The target is a class I SAM-dependent methyltransferase from a candidate division KSB1 bacterium.

Target sequence: MVHALREAHRVLKPAGLLIDLRPSAAHRQVGILCAGRCQPLGTVHRNIDDVRAANRAVARIVRAGLFKIEWRVRFDCNRIMDTPAEFQDWWDEFAHKQLDDSILRNIDDALQSNREEKKIFVTTPLVLRSLRKGEEAGLAKIS

Starting minibinder sequence: MLEDRLIEIVEYENLDIDNPEDIVDVVAKPLDYLIDEKGIDFSGRFLFNIYPKSPGRYEIEVYLV

Predicted complex (target, then binder):
Amino acid sequence: MVHALREAHRVLKPAGLLIDLRPSAAHRQVGILCAGRCQPLGTVHRNIDDVRAANRAVARIVRAGLFKIEWRVRFDCNRIMDTPAEFQDWWDEFAHKQLDDSILRNIDDALQSNREEKKIFVTTPLVLRSLRKGEEAGLAKIS
Amino acid sequence: MLEDRLIEIVEYENLDIDNPEDIVDVVAKPLDYLIDEKGIDFSGRFLFNIYPKSPGRYEIEVYLV
Repeated sequence: MVHALREAHRVLKPAGLLIDLRPSAAHRQVGILCAGRCQPLGTVHRNIDDVRAANRAVARIVRAGLFKIEWRVRFDCNRIMDTPAEFQDWWDEFAHKQLDDSILRNIDDALQSNREEKKIFVTTPLVLRSLRKGEEAGLAKIS
Repeated sequence: MLEDRLIEIVEYENLDIDNPEDIVDVVAKPLDYLIDEKGIDFSGRFLFNIYPKSPGRYEIEVYLV
């Protein structure tokens, strides 16, 4: 990560802006979307060591004077799925971790109740950071 | 090399680079594509290099790092 940010500093044009987008360390929310309303079912967790390492790398580059954070914003990215099988396929592909049986059971129960159209709704909290080249980067050395 | 991590290049007009809401809107579109096509959970990290191409036009390079 530090290497990637140093490379971004090398290629970023003087009038350019670097945007860093990554998941926050917060848990993902799982719910059921029905009639435009989301009913929460619980949270799912993955290993966040890569998120923590990336956050430390950004802090290191900013402390070294290569970049300055101008602003940050949080927003949610939502994924909608139709079936428990689709949700399980998504989880197996990205989490590399056994899913809690209680969440799957809750999804099954919610989708089987009455015949209304229901969808699985997953919210991933994201952090977006704006990075500019530091004003004193020409005098600063990273070694 | 960061160049090997490039996954998408898009161009935009009428982008206010100093407005965070405009930037959020611009980066969200590539995310929807990557999630839908590649099934990428946000365990990955995205860097966006945004710079002026010509008056009123910006180029956005998307990297997965």

All structures and binding changes described here are computed predictions, not laboratory observations.

Q: Binder N49, in strand 2, only grazes target V11, L12, L17 and L18. Does the N49F variant show enhanced predicted affinity over the starting design?

A: Yes, enhanced, and it becomes the running best. F49 rests against target A8, V11, L12 and L18. This nonpolar patch probably suits a large hydrophobic ring better than a small polar amide.

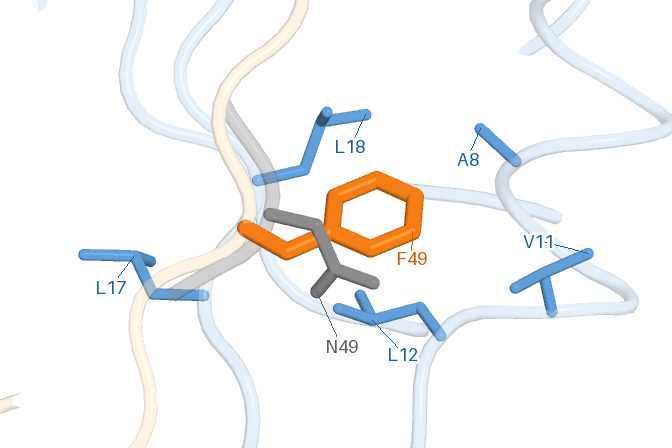
N49F, with the old side chain in gray, the new one in orange, and target A8, V11, L12 and L18 in blue. Throughout, dashed lines are the polar contacts of just the one model drawn; only those that persist from model to model count as bonds in the text.

Q: In strand 2, binder I50 pairs its backbone with target L17 and touches I19. Binder Y51 lies against target L12, K13 and G16 and hydrogen-bonds to the K13 backbone, while binder K53 has no lasting contact. Are I50L, Y51I and K53E together expected to increase affinity?

A: No; a large decrease is expected. L50 keeps the same contacts, I51 loses the tyrosine's, and E53 stays free. The salt bridge from binder E3 to target R10 also goes. No single mutation can be blamed.

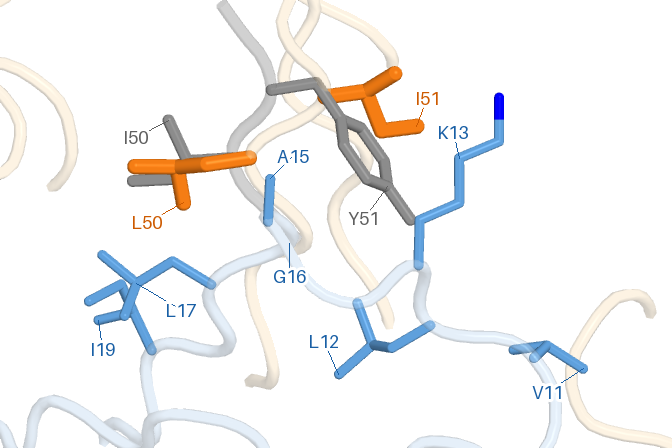
I50L and Y51I beside target L12, K13, L17 and I19.

Q: Binder L2 touches target E7, A8 and V11, binder F46 brushes target I19, D20 and L21, and binder L47 meets target L18 and D20. Is the combination L2H, F46N and L47I predicted to be favourable or unfavourable for binding?

A: Strongly unfavourable. N46 contacts target L21 and bonds to its backbone, but H2 lets go of the target helix and I47 keeps only target L18. Lost hydrophobic packing may outweigh the gain.

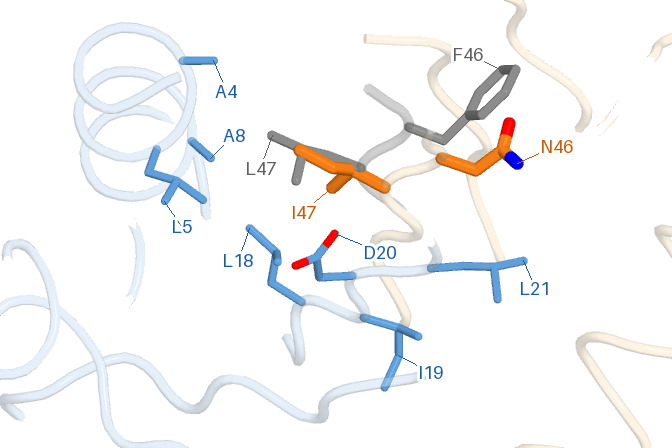
L47I and F46N near target L18, I19, D20 and L21.

Q: Binder I23, in helix 1, touches target I19 and W71, binder loop residue D41 meets target F94, and binder Y51 holds target L12, K13 and G16. What do I23V, D41F and Y51I do to predicted affinity?

A: They raise it, and all three join N49F in the running best. V23 keeps only target W71 and I51 has no stable partner, but F41 lies against target E93 and F94. Replacing a carboxylate with a ring beside these acidic and aromatic residues plausibly helps, though D41F is not tested alone. The tyrosine's contacts at 51 are evidently dispensable here.

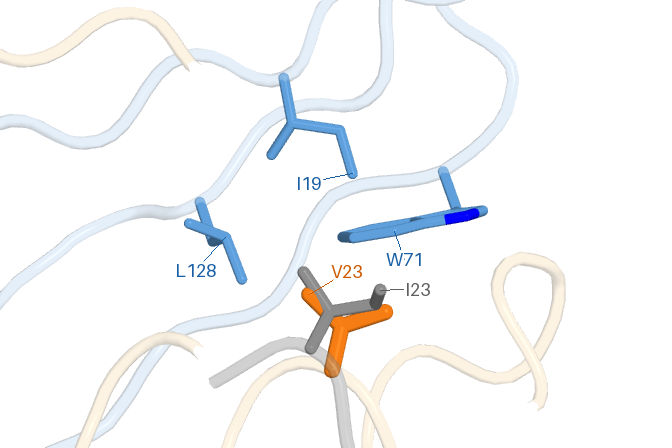
I23V with target I19, W71 and L128.

Q: Binder V24 sits on target V73 and F75, binder S43 skims target P23, D50 and F94, and binder F46 both packs and pairs backbones with target L21. Does the V24F, S43G, F46H variant show enhanced modelled affinity over the running best?

A: No, diminished. F24 reaches target L21, F75, L126 and L128, but G43 and H46 make only glancing contact. The binder shifts, and its D18 loses a salt bridge to target R132. Weaker strand pairing at 46 may contribute.

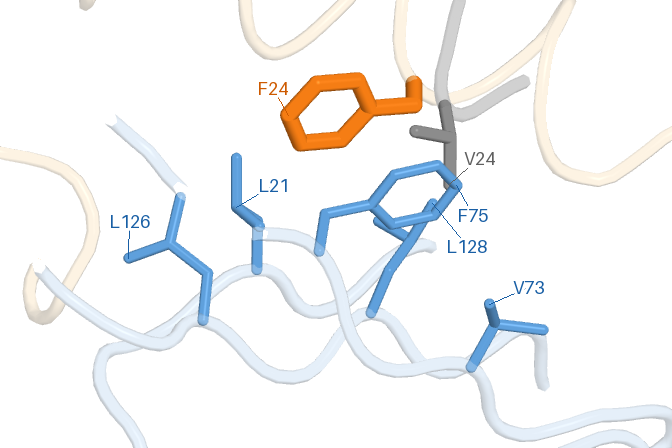
V24F among target L21, V73, F75, L126 and L128.

Q: Binder loop residue F42 nestles against target R28, W90 and F94, while binder L6 and S54 have no regular target partners. Are L6E, F42P and S54V expected to increase affinity?

A: No; a steep decrease is expected. P42 merely brushes target P23, R28 and F94, and E6 and V54 add no contacts. Losing the ring from an aromatic cluster is a likely cost, though the other mutations could affect the binder's fold.

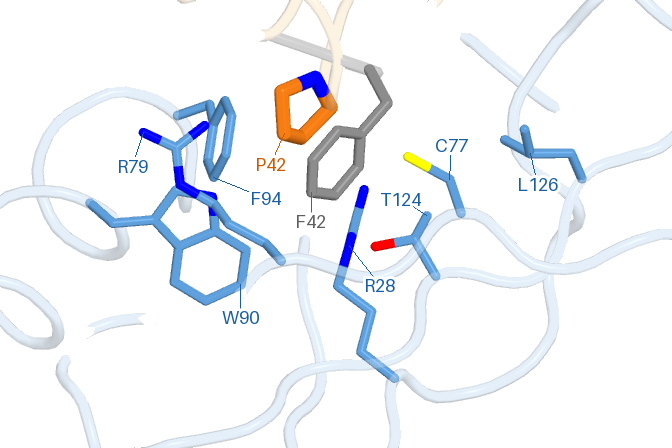
F42P near target R28, W90 and F94.

Q: Binder G44, in the loop before strand 2, lightly touches target P23. Is G44N predicted to be favourable or unfavourable for binding?

A: Very unfavourable. N44 gains hydrogen bonds with target R22 and D50, yet binder I17, K29 and D32 lose target I19, F75 and C77, respectively. The loop may need glycine's small size or backbone freedom to seat the rest of the binder.

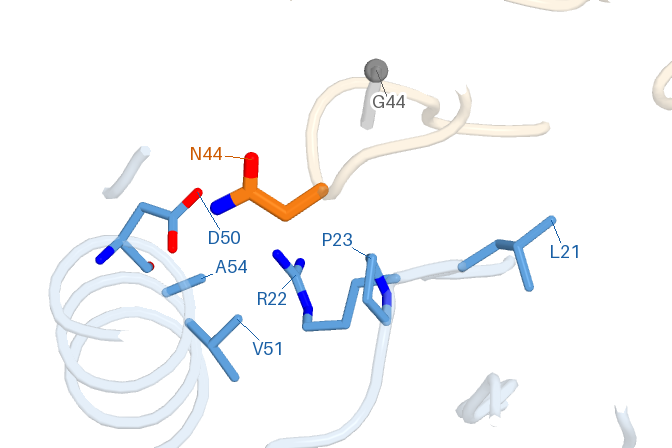
G44N near target R22, P23 and D50, with the old binder laid onto the new pose.

Q: Binder M1 grazes target E7, binder S43 skims target P23, D50 and F94, and binder L47 fits against target L5, L18 and D20. What do M1S, S43G and L47F do to computed affinity?

A: They lower it sharply. The binder can no longer be placed reliably, so there are no new contacts to explain the drop.

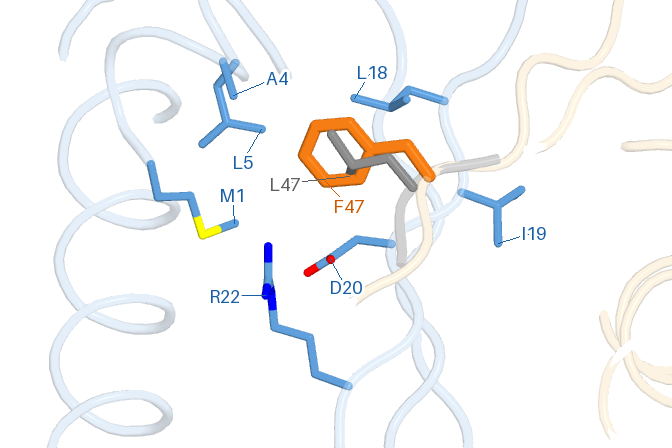
L47F with target L5, L18 and D20.

Q: Binder Y63, in strand 3, makes no consistent contact with the target. Does the Y63K variant show enhanced predicted affinity over the running best?

A: No, greatly diminished, and the bound arrangement becomes uncertain. Interface contacts do not explain this; the tyrosine may support the binder's own fold.

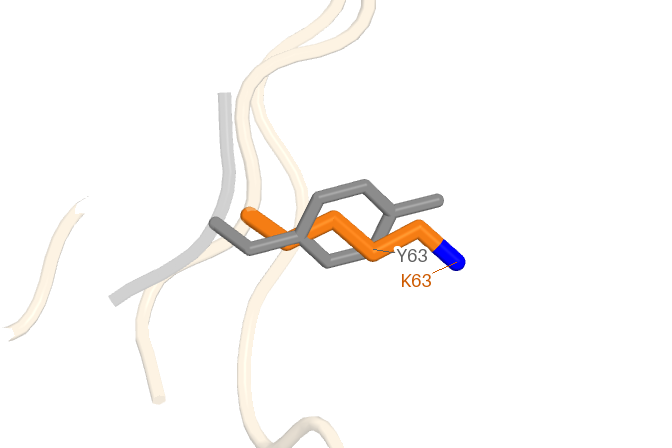
Y63K, with no target residue close enough to be drawn.

Q: Binder K29 lies on target F75, binder F42 on target R28, W90 and F94, and binder V65 on target A4. Are K29E, F42W and V65S expected to increase affinity?

A: No; a large decrease is expected. E29 leaves the target, W42 retains only target F94, and S65 just grazes target R22. Each site loses packing, so any could contribute, and the larger ring at 42 brings no extra partners.

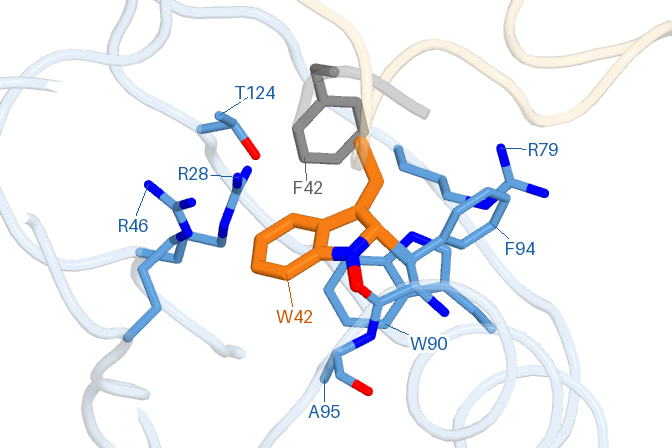
F42W beside target R28, W90 and F94.

Q: Binder D36, in helix 1, rests against target R79 and forms a salt bridge with it. Is D36E predicted to be favourable or unfavourable for binding?

A: Neither; it looks neutral, and the running best keeps D36. E36 preserves both interactions, suggesting that the flexible arginine accommodates either length of acidic side chain.

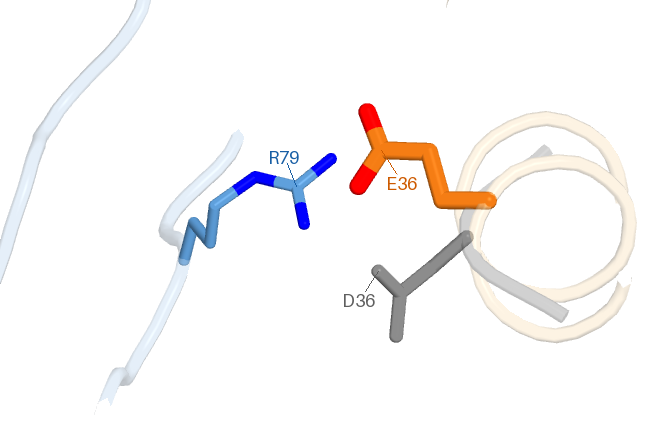
D36E with target R79.

Q: Binder M1, at the start of the chain, makes only faint contact with target E7. What does M1H do to predicted affinity?

A: It lowers it greatly, leaving no trustworthy model of the complex. The methionine's slight contact does not account for so large an effect.

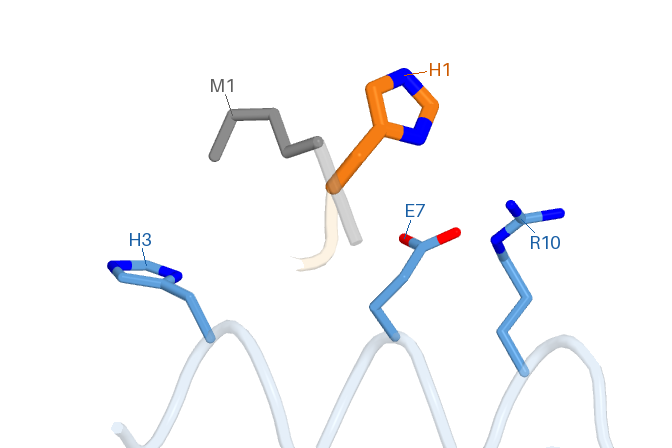
M1H near target H3, E7 and R10.

Q: Binder K29, in helix 1, leans on target F75. Does the K29Y variant show enhanced modelled affinity over the running best?

A: No, much diminished, with no dependable placement on the target. Lysine's flexible chain or positive charge may matter, which would also fit the design containing K29E, but this is conjecture.

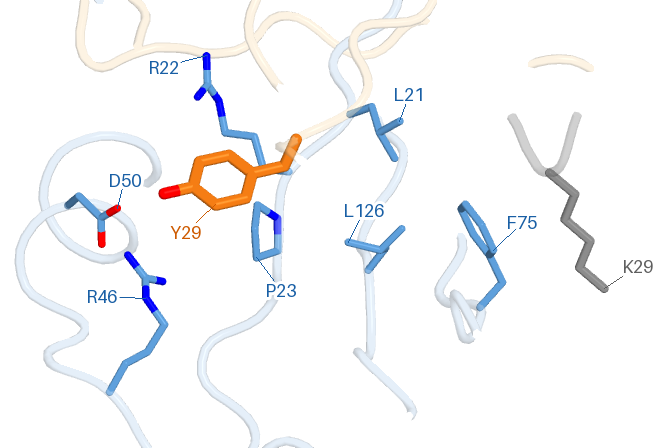
K29Y laid onto the earlier design's pose, near target L21, F75 and L126.

Q: Binder L2 touches target E7 and A8, with a backbone hydrogen bond to E7. Binder V23 meets target W71, and binder F49 covers target V11, L12 and L18. Are L2N, V23W and F49I expected to increase affinity?

A: No; a major decrease is expected. W23 adds target I19, but N2 disengages and I49 touches only target A8. Uncovering the nonpolar patch probably hurts, in keeping with the gain from N49F alone.

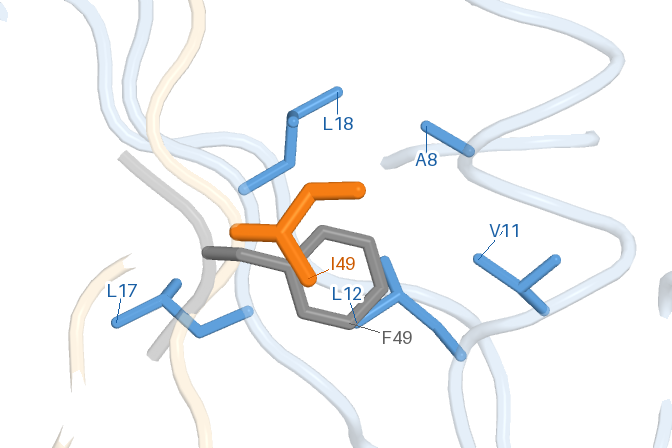
F49I among target A8, V11, L12 and L18.

Q: Binder P20, in helix 1, sits against target W71 and V73, while binder M1 and G44 brush target E7 and P23, respectively. Is the combination M1Y, P20W and G44M predicted to be favourable or unfavourable for binding?

A: Highly unfavourable, and no reliable complex emerges. Single mutations at 1 and 44 also fare badly, so the bulky tryptophan at 20 need not be the cause.

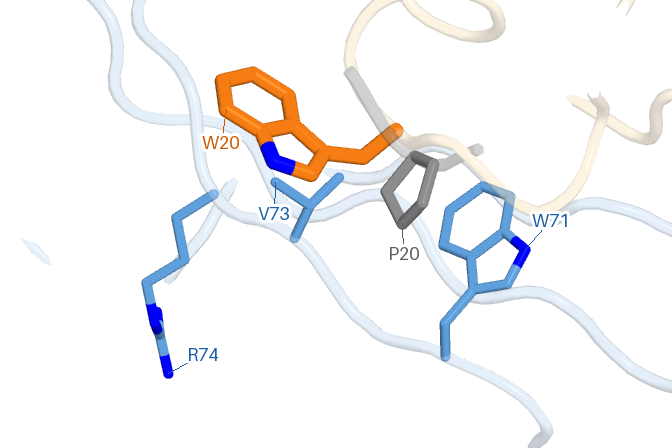
P20W laid onto the earlier design's pose, beside target W71, V73 and R74.

Q: Binder L2 engages target E7 and A8, binder V24 target V73 and F75, and binder F49 target V11, L12 and L18. What do L2Y, V24W and F49I do to computed affinity?

A: They lower it steeply. W24 spreads over target L21, F75, L126 and L128, but Y2 only skims the target helix and I49 keeps just target L12. Binder A28 and K29 also lose target F75, perhaps displaced by the bulk at 24.

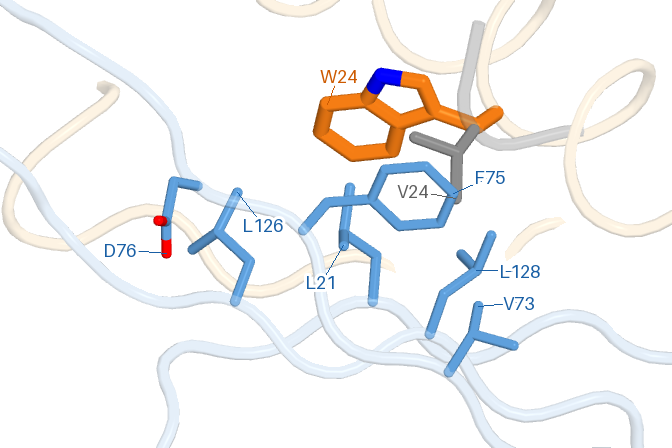
V24W among target L21, V73, F75, L126 and L128.

Q: Binder V65, at the C terminus, touches target A4. Does the V65A variant show enhanced predicted affinity over the running best?

A: No, greatly diminished. A65 scarcely reaches target A4 and R22, binder I17 loses target I19, and binder D18 loses its salt bridge to target R132. Valine's extra nonpolar bulk may help hold the binder in position; serine at 65 likewise loses the packing.

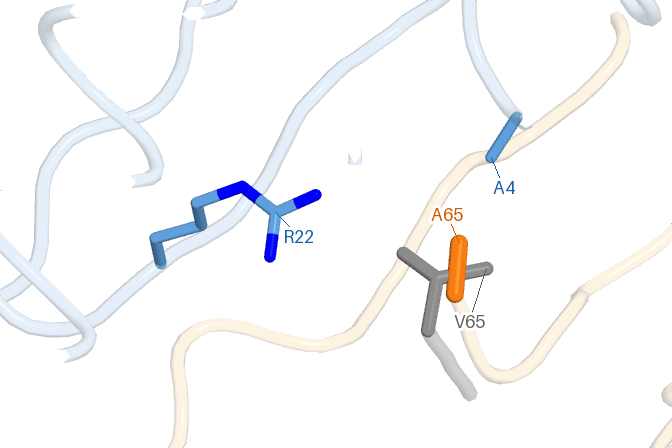
V65A with target A4 and R22.

Q: Binder I35 grazes target R79, binder F42 lies against target R28, W90 and F94, and binder F46 pairs with target L21. Are I35N, F42I and F46I expected to increase affinity?

A: No; a large decrease is expected. N35 remains marginal and I46 preserves the packing and backbone bond, but I42 trades the aromatic cluster for target P23. That loss is a plausible cause, although position 42 is not changed alone.

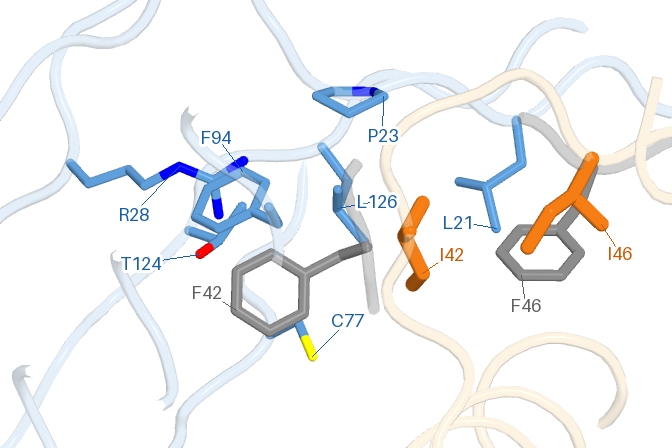
F42I and F46I near target L21, P23, R28 and F94.

Q: Binder F46, F48 and I50 form backbone hydrogen bonds with target L21, I19 and L17, respectively, and cover those side chains. Is the combination F46L, F48Q and I50T predicted to be favourable or unfavourable for binding?

A: Strongly unfavourable. These backbone bonds disappear: L46 and Q48 only brush the target strand, and T50 comes away. The pairing probably depends on hydrophobic side chains holding the strands together, a job that glutamine and threonine do poorly.

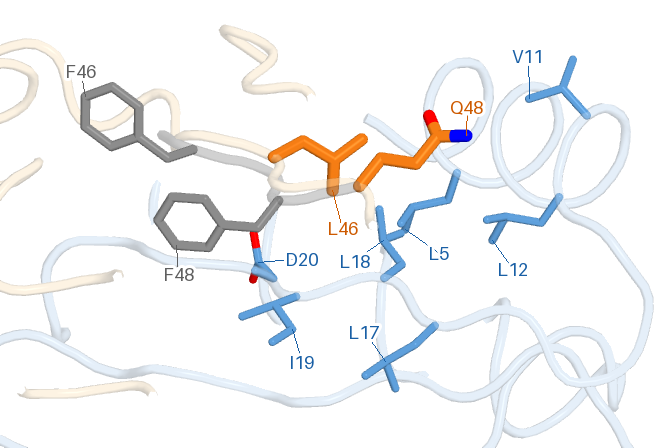
F48Q and F46L beside target L17, L18, I19 and D20.

The best design overall carries I23V, D41F, N49F and Y51I. It is predicted to bind far better than the start, with a confidently modelled interface.

Its sequence: MLEDRLIEIVEYENLDIDNPEDVVDVVAKPLDYLIDEKGIFFSGRFLFFIIPKSPGRYEIEVYLV

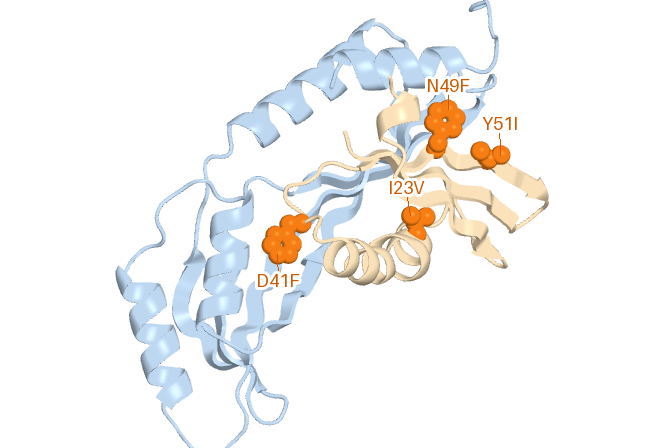
The whole final complex, with the target pale blue, the binder pale orange, and the side chains from I23V, D41F, N49F and Y51I as orange spheres.

The predictions favour a binder strand that pairs with target L17 to L21 through hydrophobic F46, F48 and I50. On its other face, binder L47 meets target L5 and L18, and F49 covers target V11, L12 and L18, the only gain traced to a single mutation. In the preceding loop they favour phenylalanines at 41 and 42, around target F94, and glycine at 44.

Along the binder helix, compact nonpolar residues at 20, 23, 24 and 28 suit target W71, V73 and F75, with lysine kept at 29 and either acid at 36 facing target R79. Binder D18 supplies a salt bridge to target R132, while binder L2 and V65 give nonpolar contact with the target's N-terminal helix.

The predictions argue against polar replacements in the paired strand, a smaller side chain at 65 and, on evidence from combined mutations only, large rings at 20, 23 or 24. They also favour leaving binder M1, G44 and Y63 alone: little contact with the target does not make a position safe to change.